A leucine closed the target's chain, and its side chain and exposed backbone marked one edge of the site, next to a short strand and a helical face. The target was an HTH crp-type domain-containing protein from Eubacteriales, possibly a single domain of it, and the binder was a nanobody. Every structure and binding outcome here was computed, and none was measured.

Target sequence: MLNIVSMKNISLTQKIEFTSKRTTREKLLAYLATEAKKSGSSHFCIPFNRQELADYLSVERSAMSAELSKLRDDGVLKFHKNQFDLL

Starting nanobody: QVQLVESGGGLVQAGGSLRLSCAASGSTIEFFREGWYRQAPGKERELVAAINNLVGSTYYADSVKGRFTISRDNAKNTVYLQMNSLKPEDTAVYYCAAIDLNNFRSYWGQGTQVTVSS

Modelled complex:
């Protein structure tokens, strides 16, 4: 019980930081910024496909996909599958 | 509120140089990302150069690599675009843009005209 709660506490703390009253854009960029910082690189992979990422961020997949496309069109990021490049 | 103000645009002959400045003011001065965009008449806005402040990386469009340099002065809260070896095709309105580190909102300046005569 405690080990499960401890592991979920770490995950819930991260999820709370990403799901607070933020827009889809804000949640997505906050997550990607955290992953870039952890990797020490502007190019990195994430451990989620699009549906898993949308679920993790508590956003609708269609809204997240639209925001990713807008960020790419604006030159803020590039992506392919689970690989991201912050420009 | 963040306010970005570009300056340094003007008319210059081909082969010349200009230095654009983008001064930021407001309640937050930490940016996730800062960039320069340009838009020529009848064309879509394009990214020219960017600096990502999380990892310190820079990006340059292929058309400006080796000629343009993005840099920032943290003390002045200002990002610069040094433009060397200017060509007529660099003629455009140049915009700076920044993404706030805390809330990830985007801010844009009003633009500064750069005209390169042949």
């Amino acid at each position: 019980m405690l080990n499960i709660v401890s592991m979920k506490n770490i995950s819930l703390t991260q999820k709370i930081e990403f799901t607070s009253k933020r827009t889809t854009r804000e949640k997505l960029l906050a997550y990607l910024a955290t992953e870039a910082k952890k990797s020490g690189s502007s190019h990195f992979c994430i451990p989620f496909n699009r549906q898993e990422l949308a679920d993790y961020l508590s956003v609708e997949r269609s809204a997240m996909s639209a925001e990713l496309s807008k960020l790419r069109d604006d030159g803020v990021l590039k992506f392919h599958k689970n690989q991201f490049d912050l420009l | 509120q963040v306010q970005l103000v570009e300056s340094g645009g003007g008319l210059v002959q081909a082969g010349g140089s200009l230095r654009l400045s983008c001064a930021a003011s407001g309640s937050t001065i930490e940016f996730f990302r800062e960039g320069w965009y340009r838009q020529a008449p009848g064309k879509e806005r394009e990214l020219v150069a960017a600096i990502n402040n999380l990892v310190g990386s820079t990006y340059y469009a292929d058309s400006v690599k080796g000629r343009f340099t993005i840099s920032r002065d943290n003390a002045k809260n200002t990002v610069y675009l040094q433009m060397n070896s200017l060509k007529p095709e660099d003629t455009a309105v140049y915009y700076c843009a920044a993404i706030d580190l805390n809330n990830f909102r985007s801010y844009w300046g009003q633009g500064t005209q750069v005209t390169v005569s042949s």

Numbering runs sequentially along each chain, with no antibody scheme. Edits were all in the binder, and each variant was compared with the baseline, the best design up to that point.

The first variant was F32Y/F104S. F32 in CDR1 lay against target A33 and L86, while F104 in CDR3 covered target E26, L29, A30 and A33 and hydrogen-bonded through its backbone to R25. The pair appeared in the model to impair binding. Y32 met target L29 and A33, and S104 kept the backbone bond but reached only R25 and E26. Uncovering the helix was a plausible cost, though the edits were not separated.

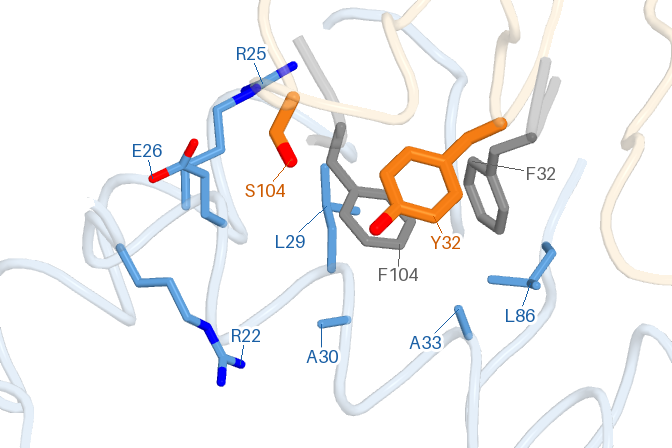
F32Y/F104S near target R25, E26, L29, A33 and L86, with old side chains gray, new ones orange and target residues blue. Dashes in these pictures mark polar contacts in a single prediction; the discussion ignores those that don't recur across predictions.

F32A/R105S changed the same CDR1 ring along with R105, CDR3's salt-bridge partner for target E26. The predicted call was that binding went down. A32 had no lasting contact, S105 hydrogen-bonded to E26, and binder F104 lost its bond to R25. A new salt bridge from binder R45 to target D74 apparently could not compensate.

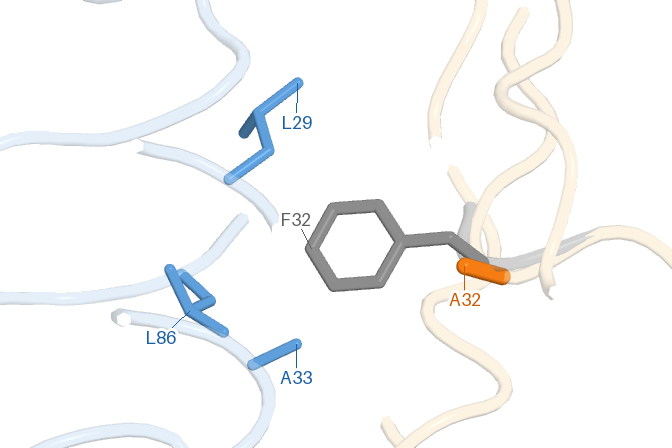
F32A beside target L29, A33 and L86.

F104D replaced the ring lying along the target helix. The model said the interface weakened greatly, and it gave no reliable pose. A carboxylate probably suited neither the nonpolar L29 and A30 nor the acidic E26.

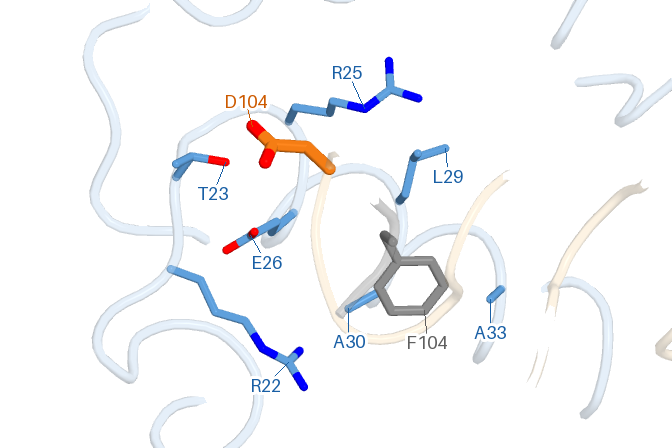
F104D laid onto the baseline pose, near target R25, E26, L29 and A30.

A50N altered a CDR2 alanine that only grazed target L87. When it was modeled, the complex was strongly destabilized. N50 bonded to the L87 backbone, but the pose shifted, costing binder F32 its contacts with A33 and L86, and F104 its bond to R25. The larger side chain seemed to gain its bond by displacing the binder.

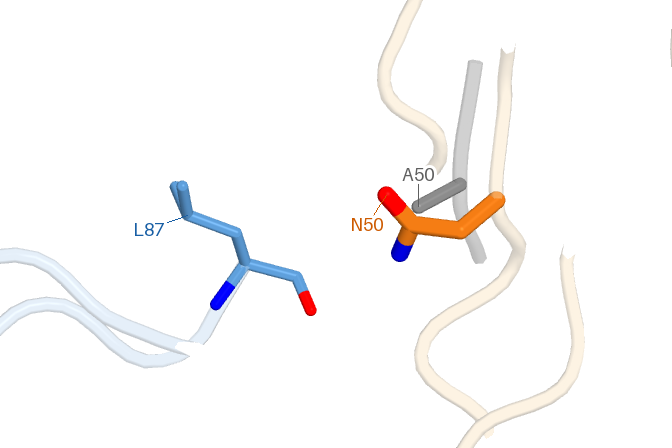
A50N beside target L87.

S57Y/Y59V edited CDR2, where S57 brushed target S42 and Y59 rested on L87. This variant appeared to reduce predicted binding. Y57 took up contact with L87, which V59 scarcely reached, while binder L47 left target G75 and F104 lost its R25 bond. Moving the ring may have disturbed the wider fit.

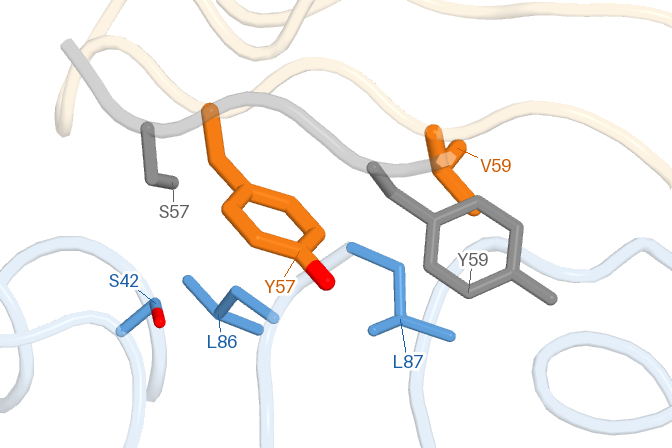
S57Y/Y59V with target S42, L86 and L87.

A50F returned to the alanine at the edge of target L87. The computed call was binding sharply down, with no dependable pose. Since both polar and nonpolar replacements had fared badly, the likely constraint was space.

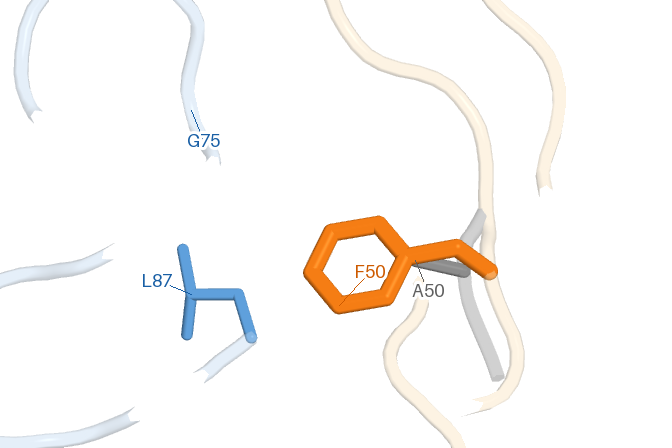
A50F laid onto the baseline pose, near target G75 and L87.

R33Q changed a CDR1 arginine that hydrogen-bonded to the backbone of target G75 and L87 and leaned on V76. The model said the interface strengthened, and this became the baseline. Q33 kept both bonds and settled against L87. Binder N52 gained a bond to the L87 backbone, F32 reached target L29 and L54 reached K37, although the R105 salt bridge and F104's contact with A33 disappeared. The shorter, neutral amide probably met the same backbone groups while letting its neighbors approach.

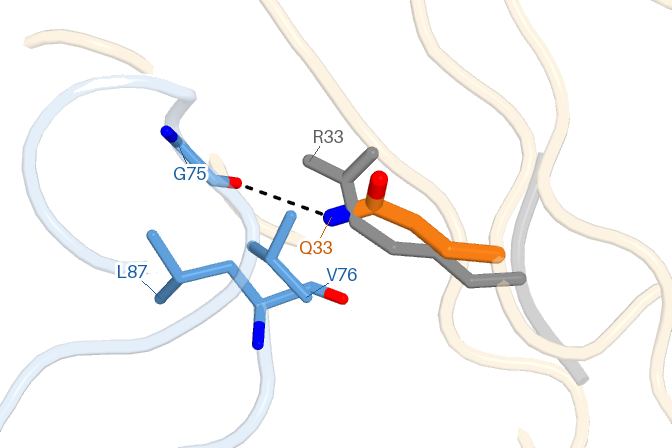
R33Q with target G75, V76 and L87.

Y59F removed the hydroxyl from the CDR2 ring on target L87. The modeled complex was essentially unaffected, and the edit was not kept. F59 made the same contact, suggesting the hydroxyl contributed little.

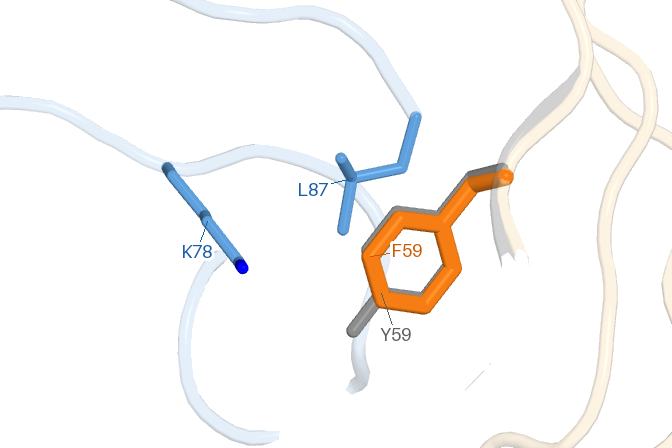
Y59F with target K78 and L87.

Q33I replaced the amide bonded to target G75 and L87. It appeared in prediction to impair binding severely, and no credible pose emerged. Isoleucine's side chain cannot hydrogen-bond, which probably left those backbone groups without a partner.

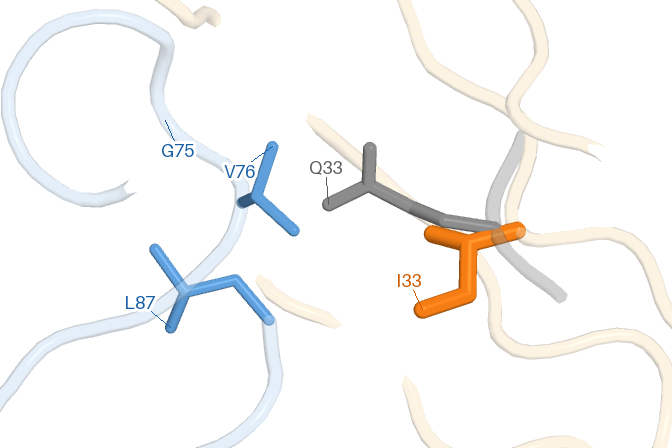
Q33I laid onto the baseline pose, near target G75, V76 and L87.

F32Y was then tried alone, at a ring now touching target L29, A33 and L86. The predicted call was flat, so the baseline stood. Y32 held those contacts and added a bond to the L29 backbone, while binder N52 lost its bond to L87, perhaps an even trade. This pointed to F104S as the first variant's liability, although the baseline had since changed.

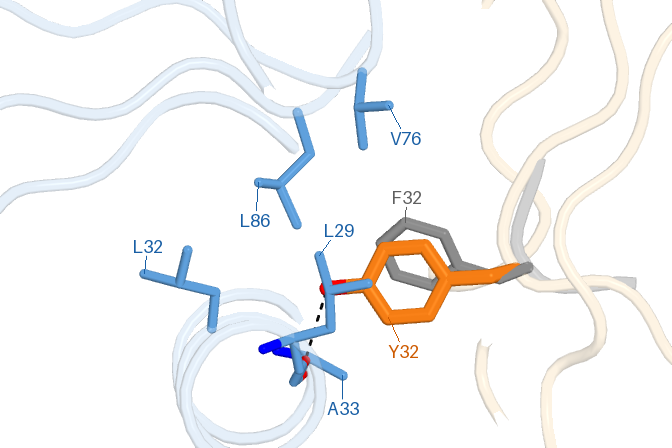
F32Y with target L29, A33 and L86.

L54V/N102S combined a CDR2 leucine touching target A33 and K37 with a CDR3 asparagine that had no persistent contact. The model said the interface grew stronger, and both edits entered the baseline. V54 kept its contacts and added a backbone hydrogen bond to K37, binder V55 reached target A36, and S102 stayed clear of the target. A smaller side chain may have let CDR2 sit closer, but neither edit was tested alone.

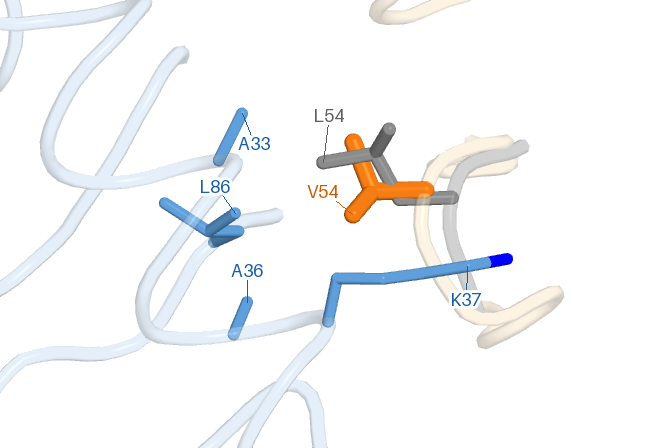
L54V with target A33, A36, K37 and L86.

F32T/S106P changed the ring on target L29, A33 and L86 and the CDR3 serine hydrogen-bonded to R25. When modeled, the complex was greatly destabilized and could not be placed with confidence. Threonine offers much less nonpolar surface, and proline lacks the hydroxyl and constrains the backbone, so either could have been responsible.

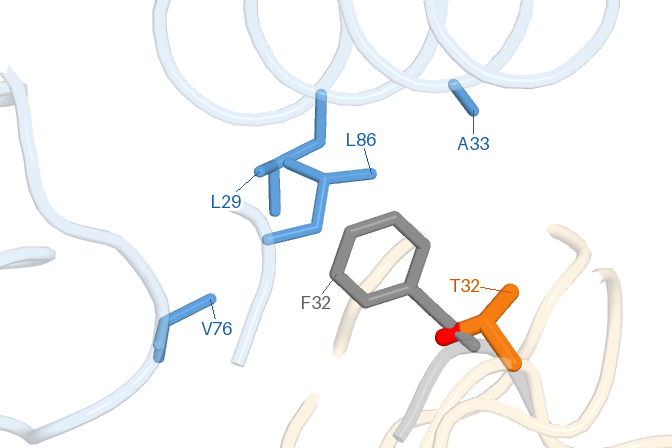
F32T laid onto the baseline pose, near target L29, A33, V76 and L86.

S106T edited only that serine partner of target R25. It appeared to leave predicted binding unaffected and was not adopted. T106 kept the bond, presumably through its own hydroxyl, while binder V55 slipped off target G40.

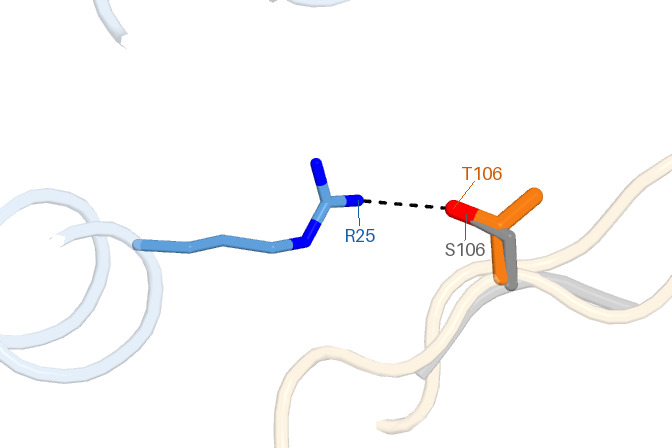
S106T beside target R25.

N103Y/S106R changed the same serine and a CDR3 asparagine that skimmed target E26. The computed call was again flat, leaving the baseline in place. Y103 remained peripheral, and R106 sat near the like-charged R25 while bonding to the D74 backbone. Repulsion and the new bond may have offset each other.

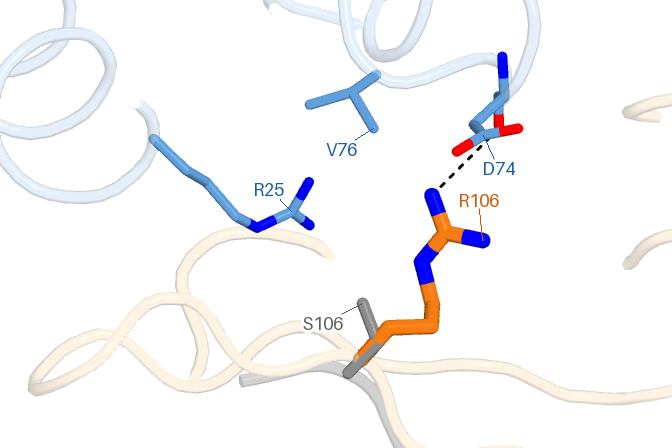
S106R with target R25, D74 and V76.

V54M/F104T altered the valine against target A33 and K37 and the ring over E26, L29 and A30. The model said the interface weakened greatly. M54 kept both contacts but lost the backbone bond to K37, and T104 retained its R25 bond but no longer reached A30. Both losses were plausible causes, and the second echoed the earlier replacements of F104.

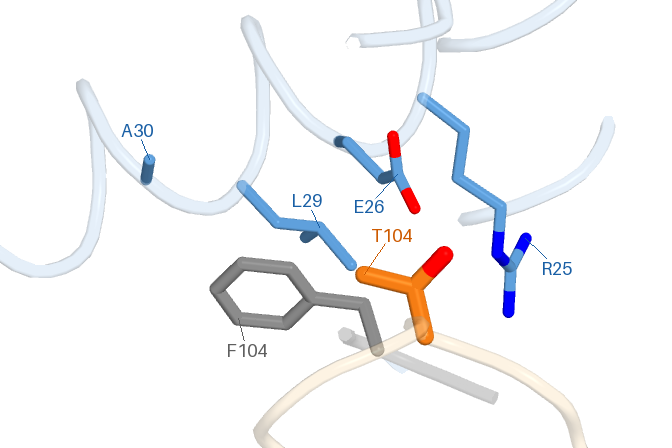
F104T with target R25, E26, L29 and A30.

T28D/I29S changed CDR1 residues with no stable target contact. The modeled complex was about as stable as before, and neither edit was retained. Both positions stayed off the interface, which probably explained the tolerance, though binder V55 lost touch with target G40.

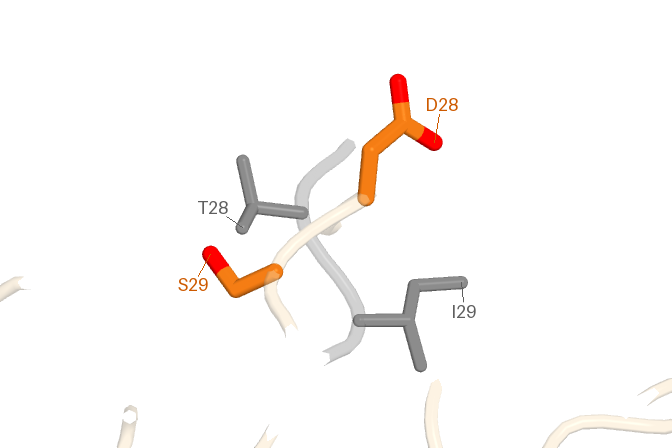
T28D/I29S, with no target residue close enough to draw.

Q33L/N52E replaced the amides bonded to the target L87 backbone, of which Q33 also held G75 and N52 touched L86. The pair appeared to impair predicted binding severely, with no trustworthy pose. Neither new side chain normally donates a hydrogen bond, and glutamate may have been repelled by the chain's terminal carboxylate. Their shares were unresolved.

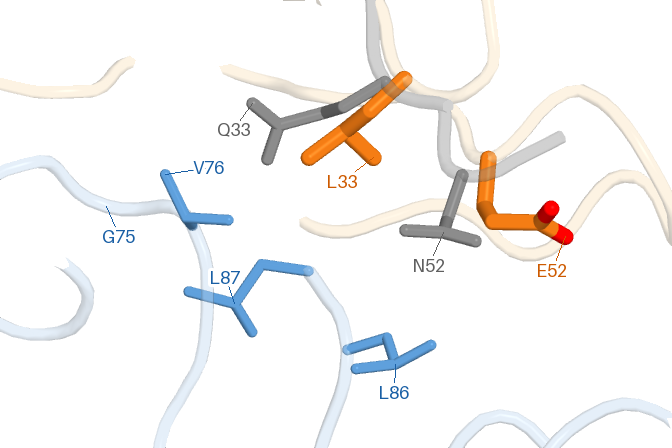
Q33L/N52E laid onto the baseline pose, near target G75, V76, L86 and L87.

The best design was therefore R33Q/L54V/N102S, predicted to bind far better than the start, with a confidently modeled interface.

Final nanobody: QVQLVESGGGLVQAGGSLRLSCAASGSTIEFFQEGWYRQAPGKERELVAAINNVVGSTYYADSVKGRFTISRDNAKNTVYLQMNSLKPEDTAVYYCAAIDLSNFRSYWGQGTQVTVSS

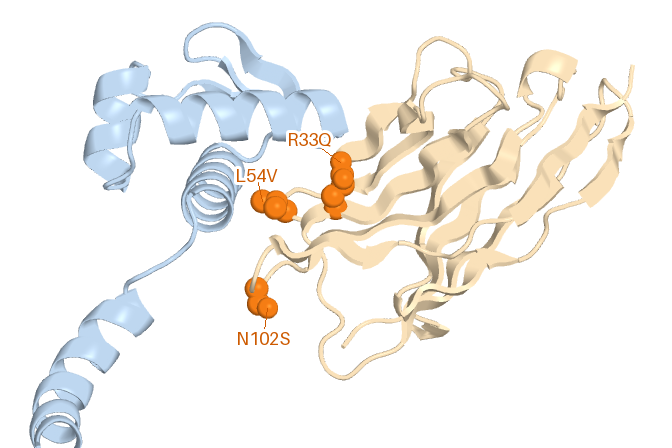
The final complex, with the target pale blue, the binder pale orange and the side chains changed from the start as orange spheres.

The predictions favored hydrogen-bond donors at the target's exposed G75 and L87 backbone, supplied by binder Q33 and, for L87, N52. They favored aromatic cover for the helix: phenylalanine or tyrosine at binder 32 against L29, A33 and L86, and phenylalanine at 104 over E26, L29 and A30. Either ring served at 59 against L87. Valines at 54 and 55 fitted the stretch from A33 to S42, and serine or threonine at 106 met R25. Binder Y37, L47 and I99 held target D74 to V76 but were never varied.

The predictions argued against enlarging binder A50, putting a nonpolar side chain at 33, or making 104 small or acidic, and variants that removed the ring at 32 also fared worse. A salt bridge to target E26 looked dispensable, and an added hydrogen bond did not by itself improve the predicted fit when other contacts were given up for it.